Shaping a nanobody to a response regulator receiver protein

A surface that mixes exposed hydrophobic side chains with charged ones poses a double problem: a binder must cover the former closely while supplying partners for any polar groups that it takes away from water. The site considered here, on a response regulator receiver protein from Desulfonatronospira, was of this kind, and the binder was a nanobody of 119 residues.

Target sequence: MTTSQVLFISTEDHDEQVQNMLVDYGVQVTKISSMQELKEPETKGEYSIVFLDLDLPCVSNNSIYWLRKMTGQAWIIGLSSKRYHPELKESMRSDIFAVLGKPAHSRELQYCLHSLFDLQDG

Starting nanobody: QVQLQESGGGLVQAGGSLRLSCAASGSSSIIFNMGWYRQAPGKLRELVAAIDLLGNTNYADSVKGRFTISRDNAKNTVYLQMNSLKAEDTAVYYCNALAAVGSNRYEYWGQGTQVTVSS

The two are predicted to dock like this:
Amino acid sequence: MTTSQVLFISTEDHDEQVQNMLVDYGVQVTKISSMQELKEPETKGEYSIVFLDLDLPCVSNNSIYWLRKMTGQAWIIGLSSKRYHPELKESMRSDIFAVLGKPAHSRELQYCLHSLFDLQDG
Amino acid sequence: QVQLQESGGGLVQAGGSLRLSCAASGSSSIIFNMGWYRQAPGKLRELVAAIDLLGNTNYADSVKGRFTISRDNAKNTVYLQMNSLKAEDTAVYYCNALAAVGSNRYEYWGQGTQVTVSS
Repeated sequence: MTTSQVLFISTEDHDEQVQNMLVDYGVQVTKISSMQELKEPETKGEYSIVFLDLDLPCVSNNSIYWLRKMTGQAWIIGLSSKRYHPELKESMRSDIFAVLGKPAHSRELQYCLHSLFDLQDG
Repeated sequence: QVQLQESGGGLVQAGGSLRLSCAASGSSSIIFNMGWYRQAPGKLRELVAAIDLLGNTNYADSVKGRFTISRDNAKNTVYLQMNSLKAEDTAVYYCNALAAVGSNRYEYWGQGTQVTVSS
């Protein structure tokens, strides 16, 4: 079984529920506070899934596009306190797999993770 | 391979309503985004509405408040409820889907369905 790498980009600890559920999948989890930290050797690399806090000030269509490039085309799950993100229309259309609330509803999170890990198993 | 089948287009009077449907079929894929685009003669195709796997929606400004997108994940079907139709809504409406297959993303289009709003 190959260990998948999951990245969290958030400045908050509200994501403990998500991280606890990820333990059940046997994945390696890396948490950083900003996209700039991906330049550092210890965090640089390919990821299967990125949880991205959409409330972060530097989040934009352009930065989400680069995040996918920098992570090896990781599937992005947004975490958000807001229902709508009109400024992110482009990313919400094509680069983001789904958006979860804060805190994430456990059934929605399970659905996303199950879907994504089933794809990786082929 | 994902195949998209639209239905529900037609002729309607201004102020009226139509409901479009689009069923996606195919194996070994997750349809993580579905949406509707439209193209009027001589114009570029434009996004009307999109919906993600969890039901988060996005609308063009020109239809917000009048159109509602929804989806049934069990049927891989997306719906567009179009209310308070105007002449400028006349266009061919295309279903669009983004599918995940393994680590790859694929985009699929329907054949289109004509919506004509008469005054």

All structures and binding effects described here were computed, and however reasonable they seem, none was measured. Residues are numbered sequentially along each chain, without an antibody numbering scheme.

In the starting model, the nanobody's Ile30 and Phe32 in CDR1 and Leu53 in CDR2 gathered around target Phe97, while its Leu54 lay against target Ala98, Leu100, Glu108 and Cys112. Target Arg93 received hydrogen bonds from binder Asn33, Tyr37 and Asn96 and formed a salt bridge with binder Glu107. CDR3 extended over target Trp75. Each candidate was made from, and compared with, the current lead, which was initially this design. Mutations always refer to the nanobody.

The first candidate, p.Asn33Lys in CDR1, was predicted to bind worse and was set aside. Asn33 had hydrogen-bonded to the backbone of target Met92 and Arg93 and to the arginine's side chain. Lysine kept only the bond to Met92, and new backbone bonds from CDR3 to target Trp75 and Ser94 did not compensate. A long, positively charged side chain was probably a poor neighbour for the arginine.

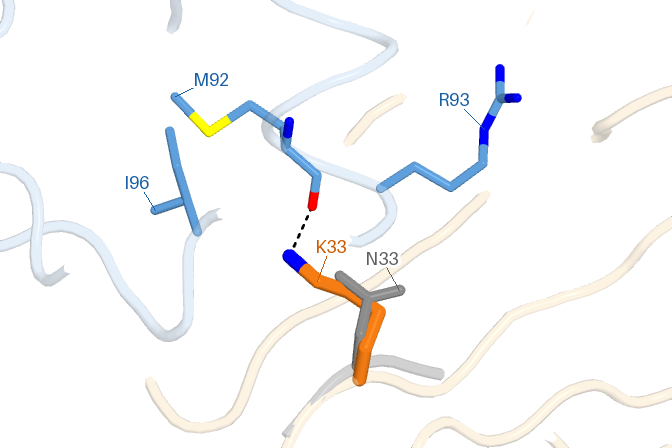
The p.Asn33Lys site beside target Met92, Arg93 and Ile96, with the old side chain in gray, the new one in orange and target residues in blue. Only one of the repeated predictions is pictured each time, with dashes for its possible hydrogen bonds; a bond that most other predictions lack is treated as absent in the text.

With p.Leu54Lys + p.Asn58Gln + p.Gly102Asn + p.Asn104Pro, predicted affinity fell sharply, and the candidate was dropped. No reliable complex emerged, so its contacts could not be assessed. Placing a charge on the largely nonpolar patch under Leu54 may have been costly, but so may altering Asn58, which had rested on target Lys89, or restricting the CDR3 backbone.

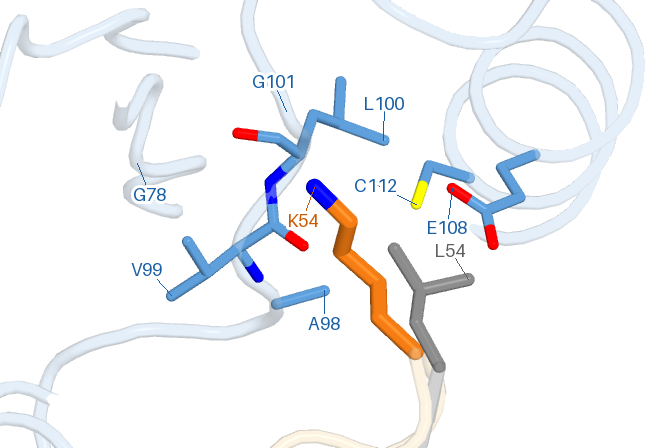
The p.Leu54Lys variant laid onto the earlier design's pose, near target Ala98, Leu100, Glu108 and Cys112.

The CDR3 mutation p.Asn104Ser was predicted to be harmless but brought no gain, leaving the lead unchanged. Both residues only grazed target Trp75, so exchanging these small polar side chains probably put little at stake.

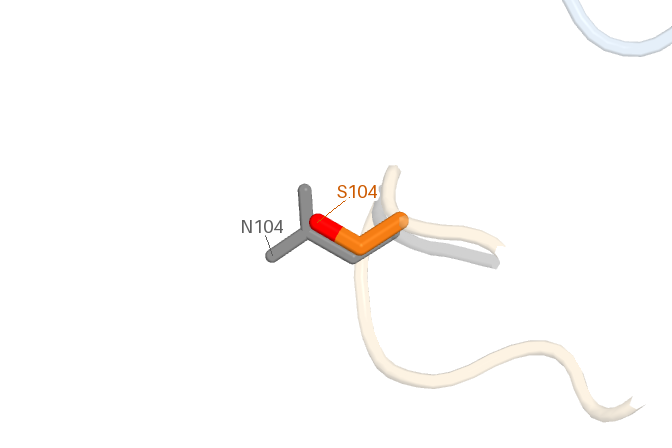
The p.Asn104Ser site, with no target residue close enough to be drawn.

For p.Asp52Glu in CDR2, predicted binding was about the same, and the mutation was not retained. Aspartate had contacted target Ala98 and hydrogen-bonded to the backbone of Val99, whereas the longer glutamate made only marginal contact. Binder Arg105 meanwhile lost a bond to the backbone of target Ala74 and gained one to that of Ser94. The aspartate's contacts thus appeared dispensable.

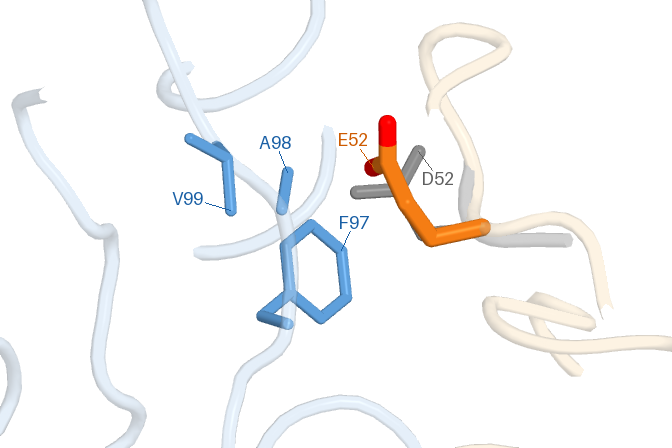
The p.Asp52Glu site next to target Phe97, Ala98 and Val99.

The combination p.Leu54Phe + p.Thr57Leu + p.Arg105Pro + p.Glu107Asp was predicted to be very harmful and was rejected. The nanobody could not be placed with any certainty. Phenylalanine may have been too bulky for the leucine's site, proline removed an arginine that had lain against target Arg68 and Trp75, and aspartate shortened the side chain reaching target Arg93. Their separate effects remained unknown.

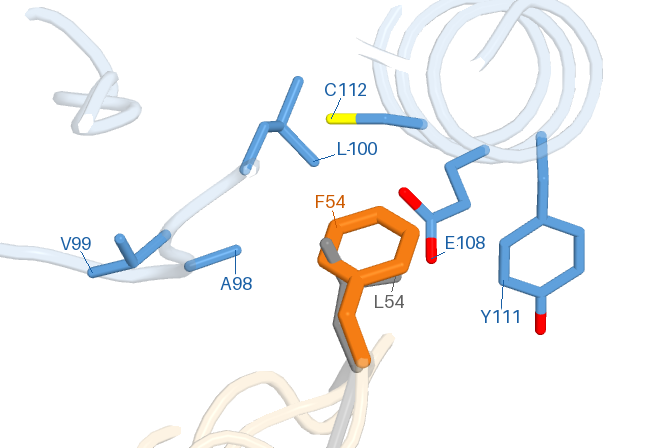
The p.Leu54Phe site among target Ala98, Leu100, Glu108, Tyr111 and Cys112.

Next, p.Leu54Pro + p.Val101Thr + p.Gly102Phe gave much weaker predicted binding and was discarded. Again there was no trustworthy binding arrangement. Val101 and Gly102 had been peripheral, near target Leu119, so the loss of Leu54 was a natural suspect, although replacing a flexible glycine could also have distorted CDR3.

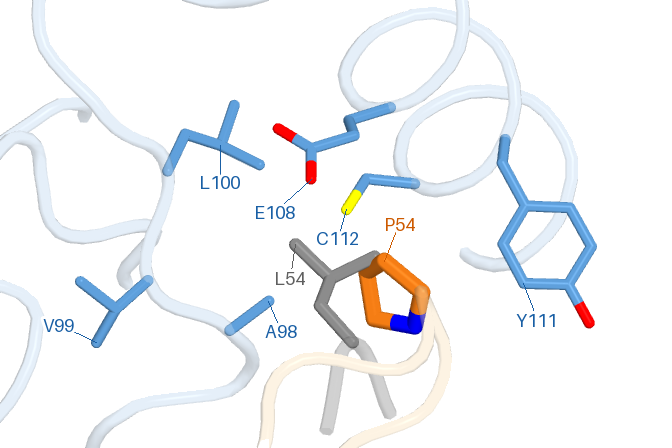
The p.Leu54Pro site with target Ala98, Val99, Leu100 and Cys112.

The candidate p.Ile30Leu + p.Asp52Glu + p.Asn58Arg was predicted to bind worse, so the starting design remained the lead. Leu30 preserved the contacts with target Phe97, Ser115 and Leu119, and Glu52 again engaged little. Arg58 gained a hydrogen bond to the backbone of target Lys89, but binder Tyr59 lost its bond to that residue, and Leu54 exchanged target Leu100 for Tyr111. Since p.Asp52Glu alone had been neutral, a positive charge beside Lys89 was a plausible, unproven cause.

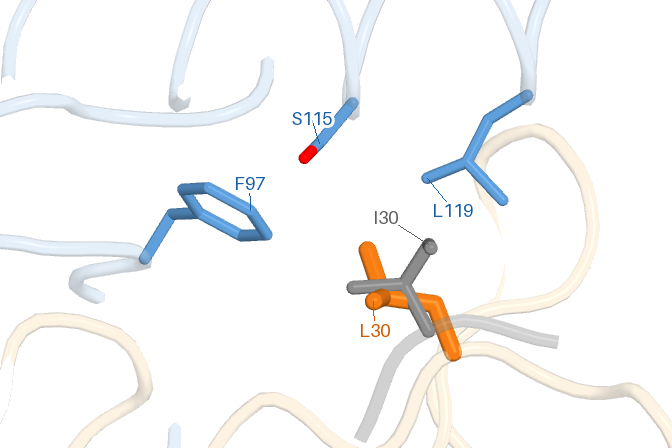
The p.Ile30Leu site against target Phe97, Ser115 and Leu119.

Predicted affinity fell steeply with p.Thr57Asp + p.Ala100Leu + p.Val101Ala, which was not kept. The complex was too uncertain to interpret. Of the replaced residues, only Ala100 had made substantial contact, with target Trp75, and leucine may have crowded that ring. The other mutations could not be excluded.

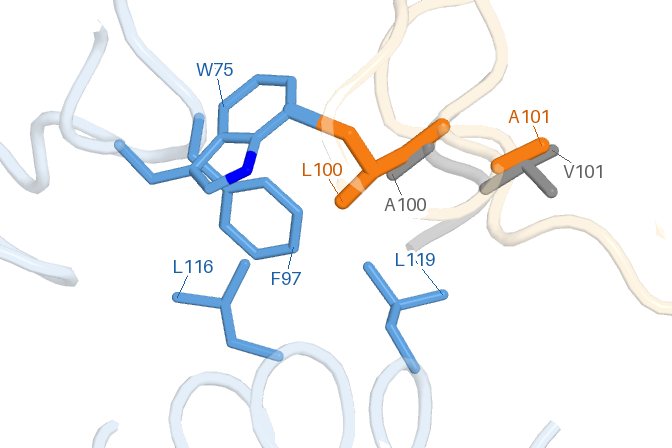
The p.Ala100Leu + p.Val101Ala sites near target Trp75, Phe97, Leu116 and Leu119.

The CDR3 mutation p.Leu98Tyr was predicted to be helpful, and this candidate became the current lead. Tyrosine retained leucine's contacts with target Arg93 and Ser94 and added a hydrogen bond to the arginine. Binder Phe32 also reached Ser94, while Ile30 lost touch with target Ser115. An aromatic ring bearing a hydroxyl probably suited this polar spot better than a purely aliphatic group.

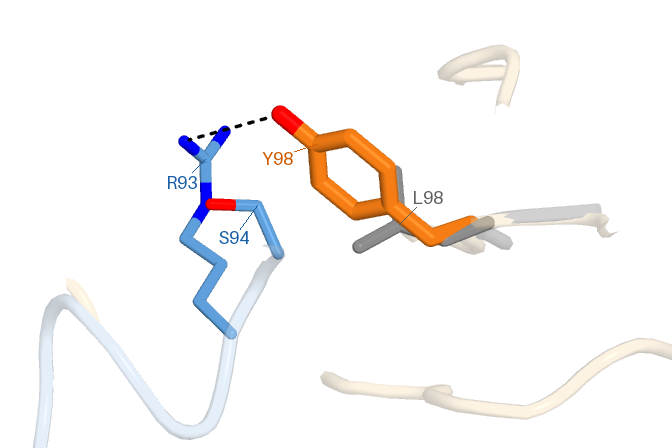
The p.Leu98Tyr site beside target Arg93 and Ser94.

On that background, p.Asn33His + p.Ser103Arg + p.Arg105Asn made predicted binding stronger, and all three mutations were carried forward. Ser103 had hardly engaged the target, but arginine hydrogen-bonded to the backbone of target Tyr47 and Gly72, while its own backbone bonded to Arg68. Asn105 kept a bond to the backbone of target Ser94 and removed a positive charge that had sat close to Arg68. His33 stayed against Arg93 without the bond to Met92, and binder Asn96 regained a hydrogen bond to Arg93. Relocating the CDR3 charge was a reasonable explanation, though no mutation was isolated.

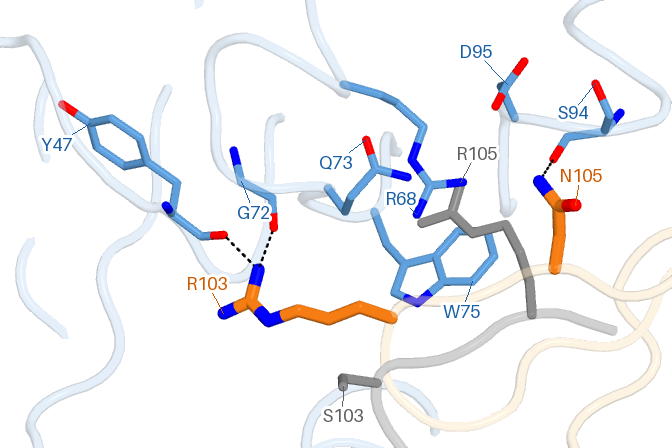
The p.Ser103Arg + p.Arg105Asn sites with target Tyr47, Arg68, Gly72, Trp75 and Ser94.

The candidate p.Thr57Tyr + p.Tyr98Trp + p.Arg103Met was predicted to bind far worse and was abandoned. Tyr57 gained contact with target Tyr84, and Trp98 covered the same residues as tyrosine. Met103, however, lay against target Ser48 and Gln73 without the arginine's side-chain hydrogen bonds, and binder Asn96 lost its bond to Arg93. Added nonpolar contact apparently could not replace these polar interactions.

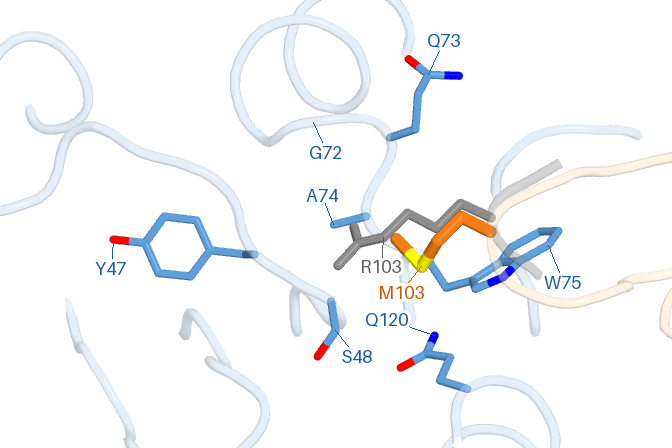
The p.Arg103Met site near target Tyr47, Ser48, Gly72 and Gln73.

For p.Leu54Met + p.Gly102Tyr + p.Arg103Ser, predicted affinity fell heavily, and the lead stood. Met54 no longer contacted target Cys112, and Ser103 gave up the bonds to target Tyr47, Gly72 and Arg68. Tyr102 kept the backbone bond to target Trp75 that glycine had made and reached target Gly122. Elsewhere, both Asn96 and Glu107 lost their links to target Arg93, suggesting a disturbance that spread beyond the mutated positions.

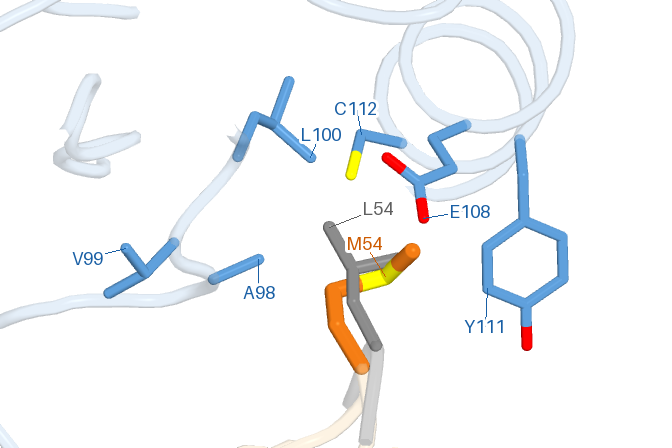
The p.Leu54Met site with target Ala98, Leu100, Glu108 and Cys112.

On its own, p.His33Ile was predicted to be highly harmful, and histidine was kept. Isoleucine contacted target Met92 as well as Arg93, yet the Asn96 hydrogen bond and Glu107 salt bridge to that arginine both disappeared. Taken with the lysine result, this suggested that position 33 needed a compact polar residue, without a fixed positive charge, to accommodate Arg93 among its partners.

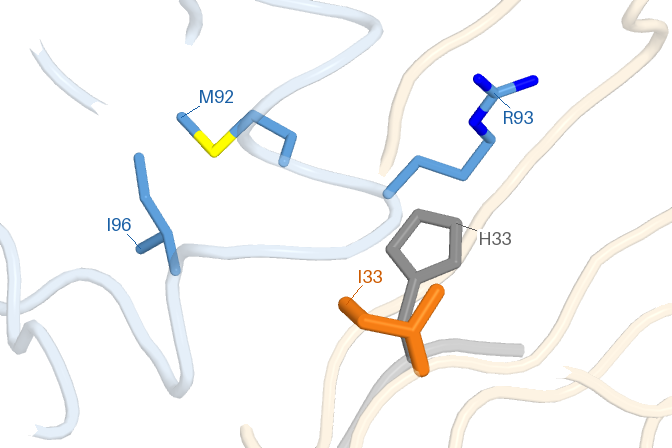
The p.His33Ile site beside target Met92, Arg93 and Ile96.

With p.Ser28Gly + p.Ile30Val + p.Asp52Gly + p.Tyr106Val, predicted affinity rose, and the candidate became the current lead. Val30 maintained contact with target Phe97 and Leu119, Gly28 merely brushed Leu119, and positions 52 and 106 had no lasting contacts. The gains lay elsewhere: binder His33 bonded to the backbone of target Met92, Leu53 reached Ala98, and Ala100 reached Phe97, although Asn56 lost its bond to Val99. Smaller side chains may have let the loops settle closer, but the contacts did not identify the responsible mutation.

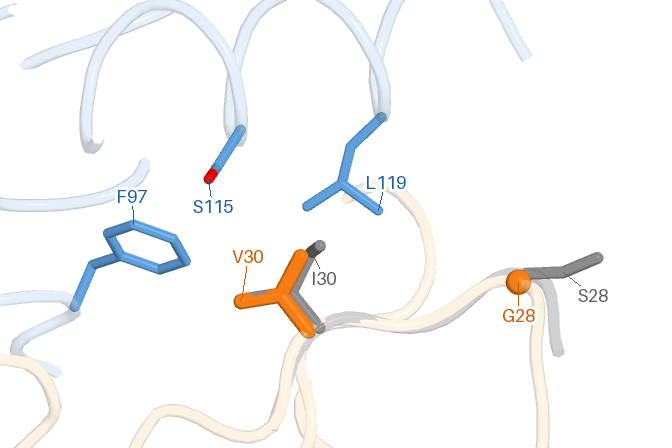
The p.Ser28Gly + p.Ile30Val sites near target Phe97, Ser115 and Leu119.

The combination p.Val30Ile + p.Asn56Val + p.Asn58Asp left predicted binding essentially unchanged and was not adopted. Ile30 recovered contact with target Ser115, and position 56 remained marginal. Asp58 kept the hydrogen bond to target Tyr84 that asparagine by then made and added a salt bridge to Lys89, while His33 lost its bond to Met92. These gains and losses may have cancelled.

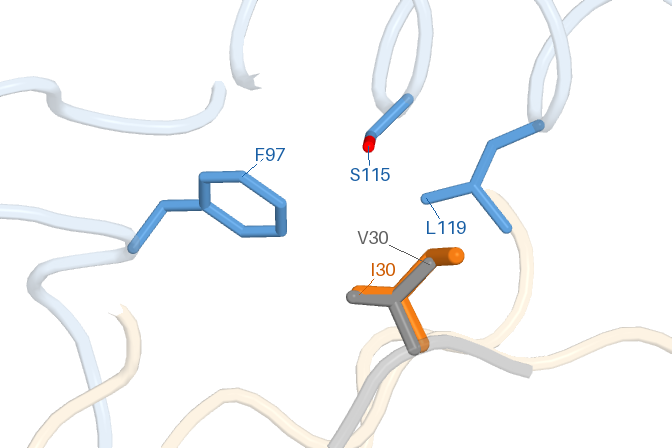
The p.Val30Ile site against target Phe97, Ser115 and Leu119.

The best design overall therefore carried p.Ser28Gly + p.Ile30Val + p.Asn33His + p.Asp52Gly + p.Leu98Tyr + p.Ser103Arg + p.Arg105Asn + p.Tyr106Val. It was predicted to bind far better than the starting nanobody, through a confidently modelled interface.

Final nanobody: QVQLQESGGGLVQAGGSLRLSCAASGSGSVIFHMGWYRQAPGKLRELVAAIGLLGNTNYADSVKGRFTISRDNAKNTVYLQMNSLKAEDTAVYYCNAYAAVGRNNVEYWGQGTQVTVSS

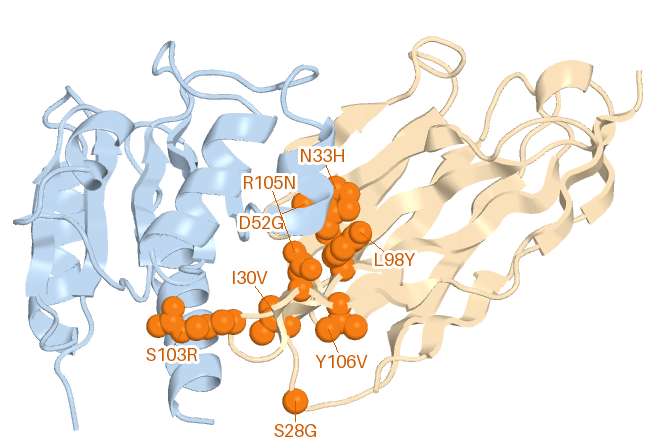
The whole final complex, with the target in pale blue, the binder in pale orange and side chains that differ from the start as orange spheres.

Overall, the predictions favored a binder that surrounded target Arg93 with polar and aromatic partners: histidine at 33, tyrosine at 37 and 98, asparagine at 96 and glutamate at 107. They favored hydrophobic cover around target Phe97 and Trp75 from valine or isoleucine at 30, Phe32, Leu53 and a small Ala100, with Leu54 beside target Leu100 and Cys112. At the edges, they favored Arg103 bonding to the target backbone, a neutral Asn105 that spared target Arg68 a like charge, and asparagine or aspartate at 58 near target Tyr84 and Lys89.

The clearest choices to avoid were lysine and isoleucine at position 33. Every candidate that replaced Leu54, Gly102 or Arg103 also had much weaker predicted binding, though always alongside other mutations. Positions 52 and 104 tolerated change, and extra contacts were not predicted to pay where the network around target Arg93 came apart.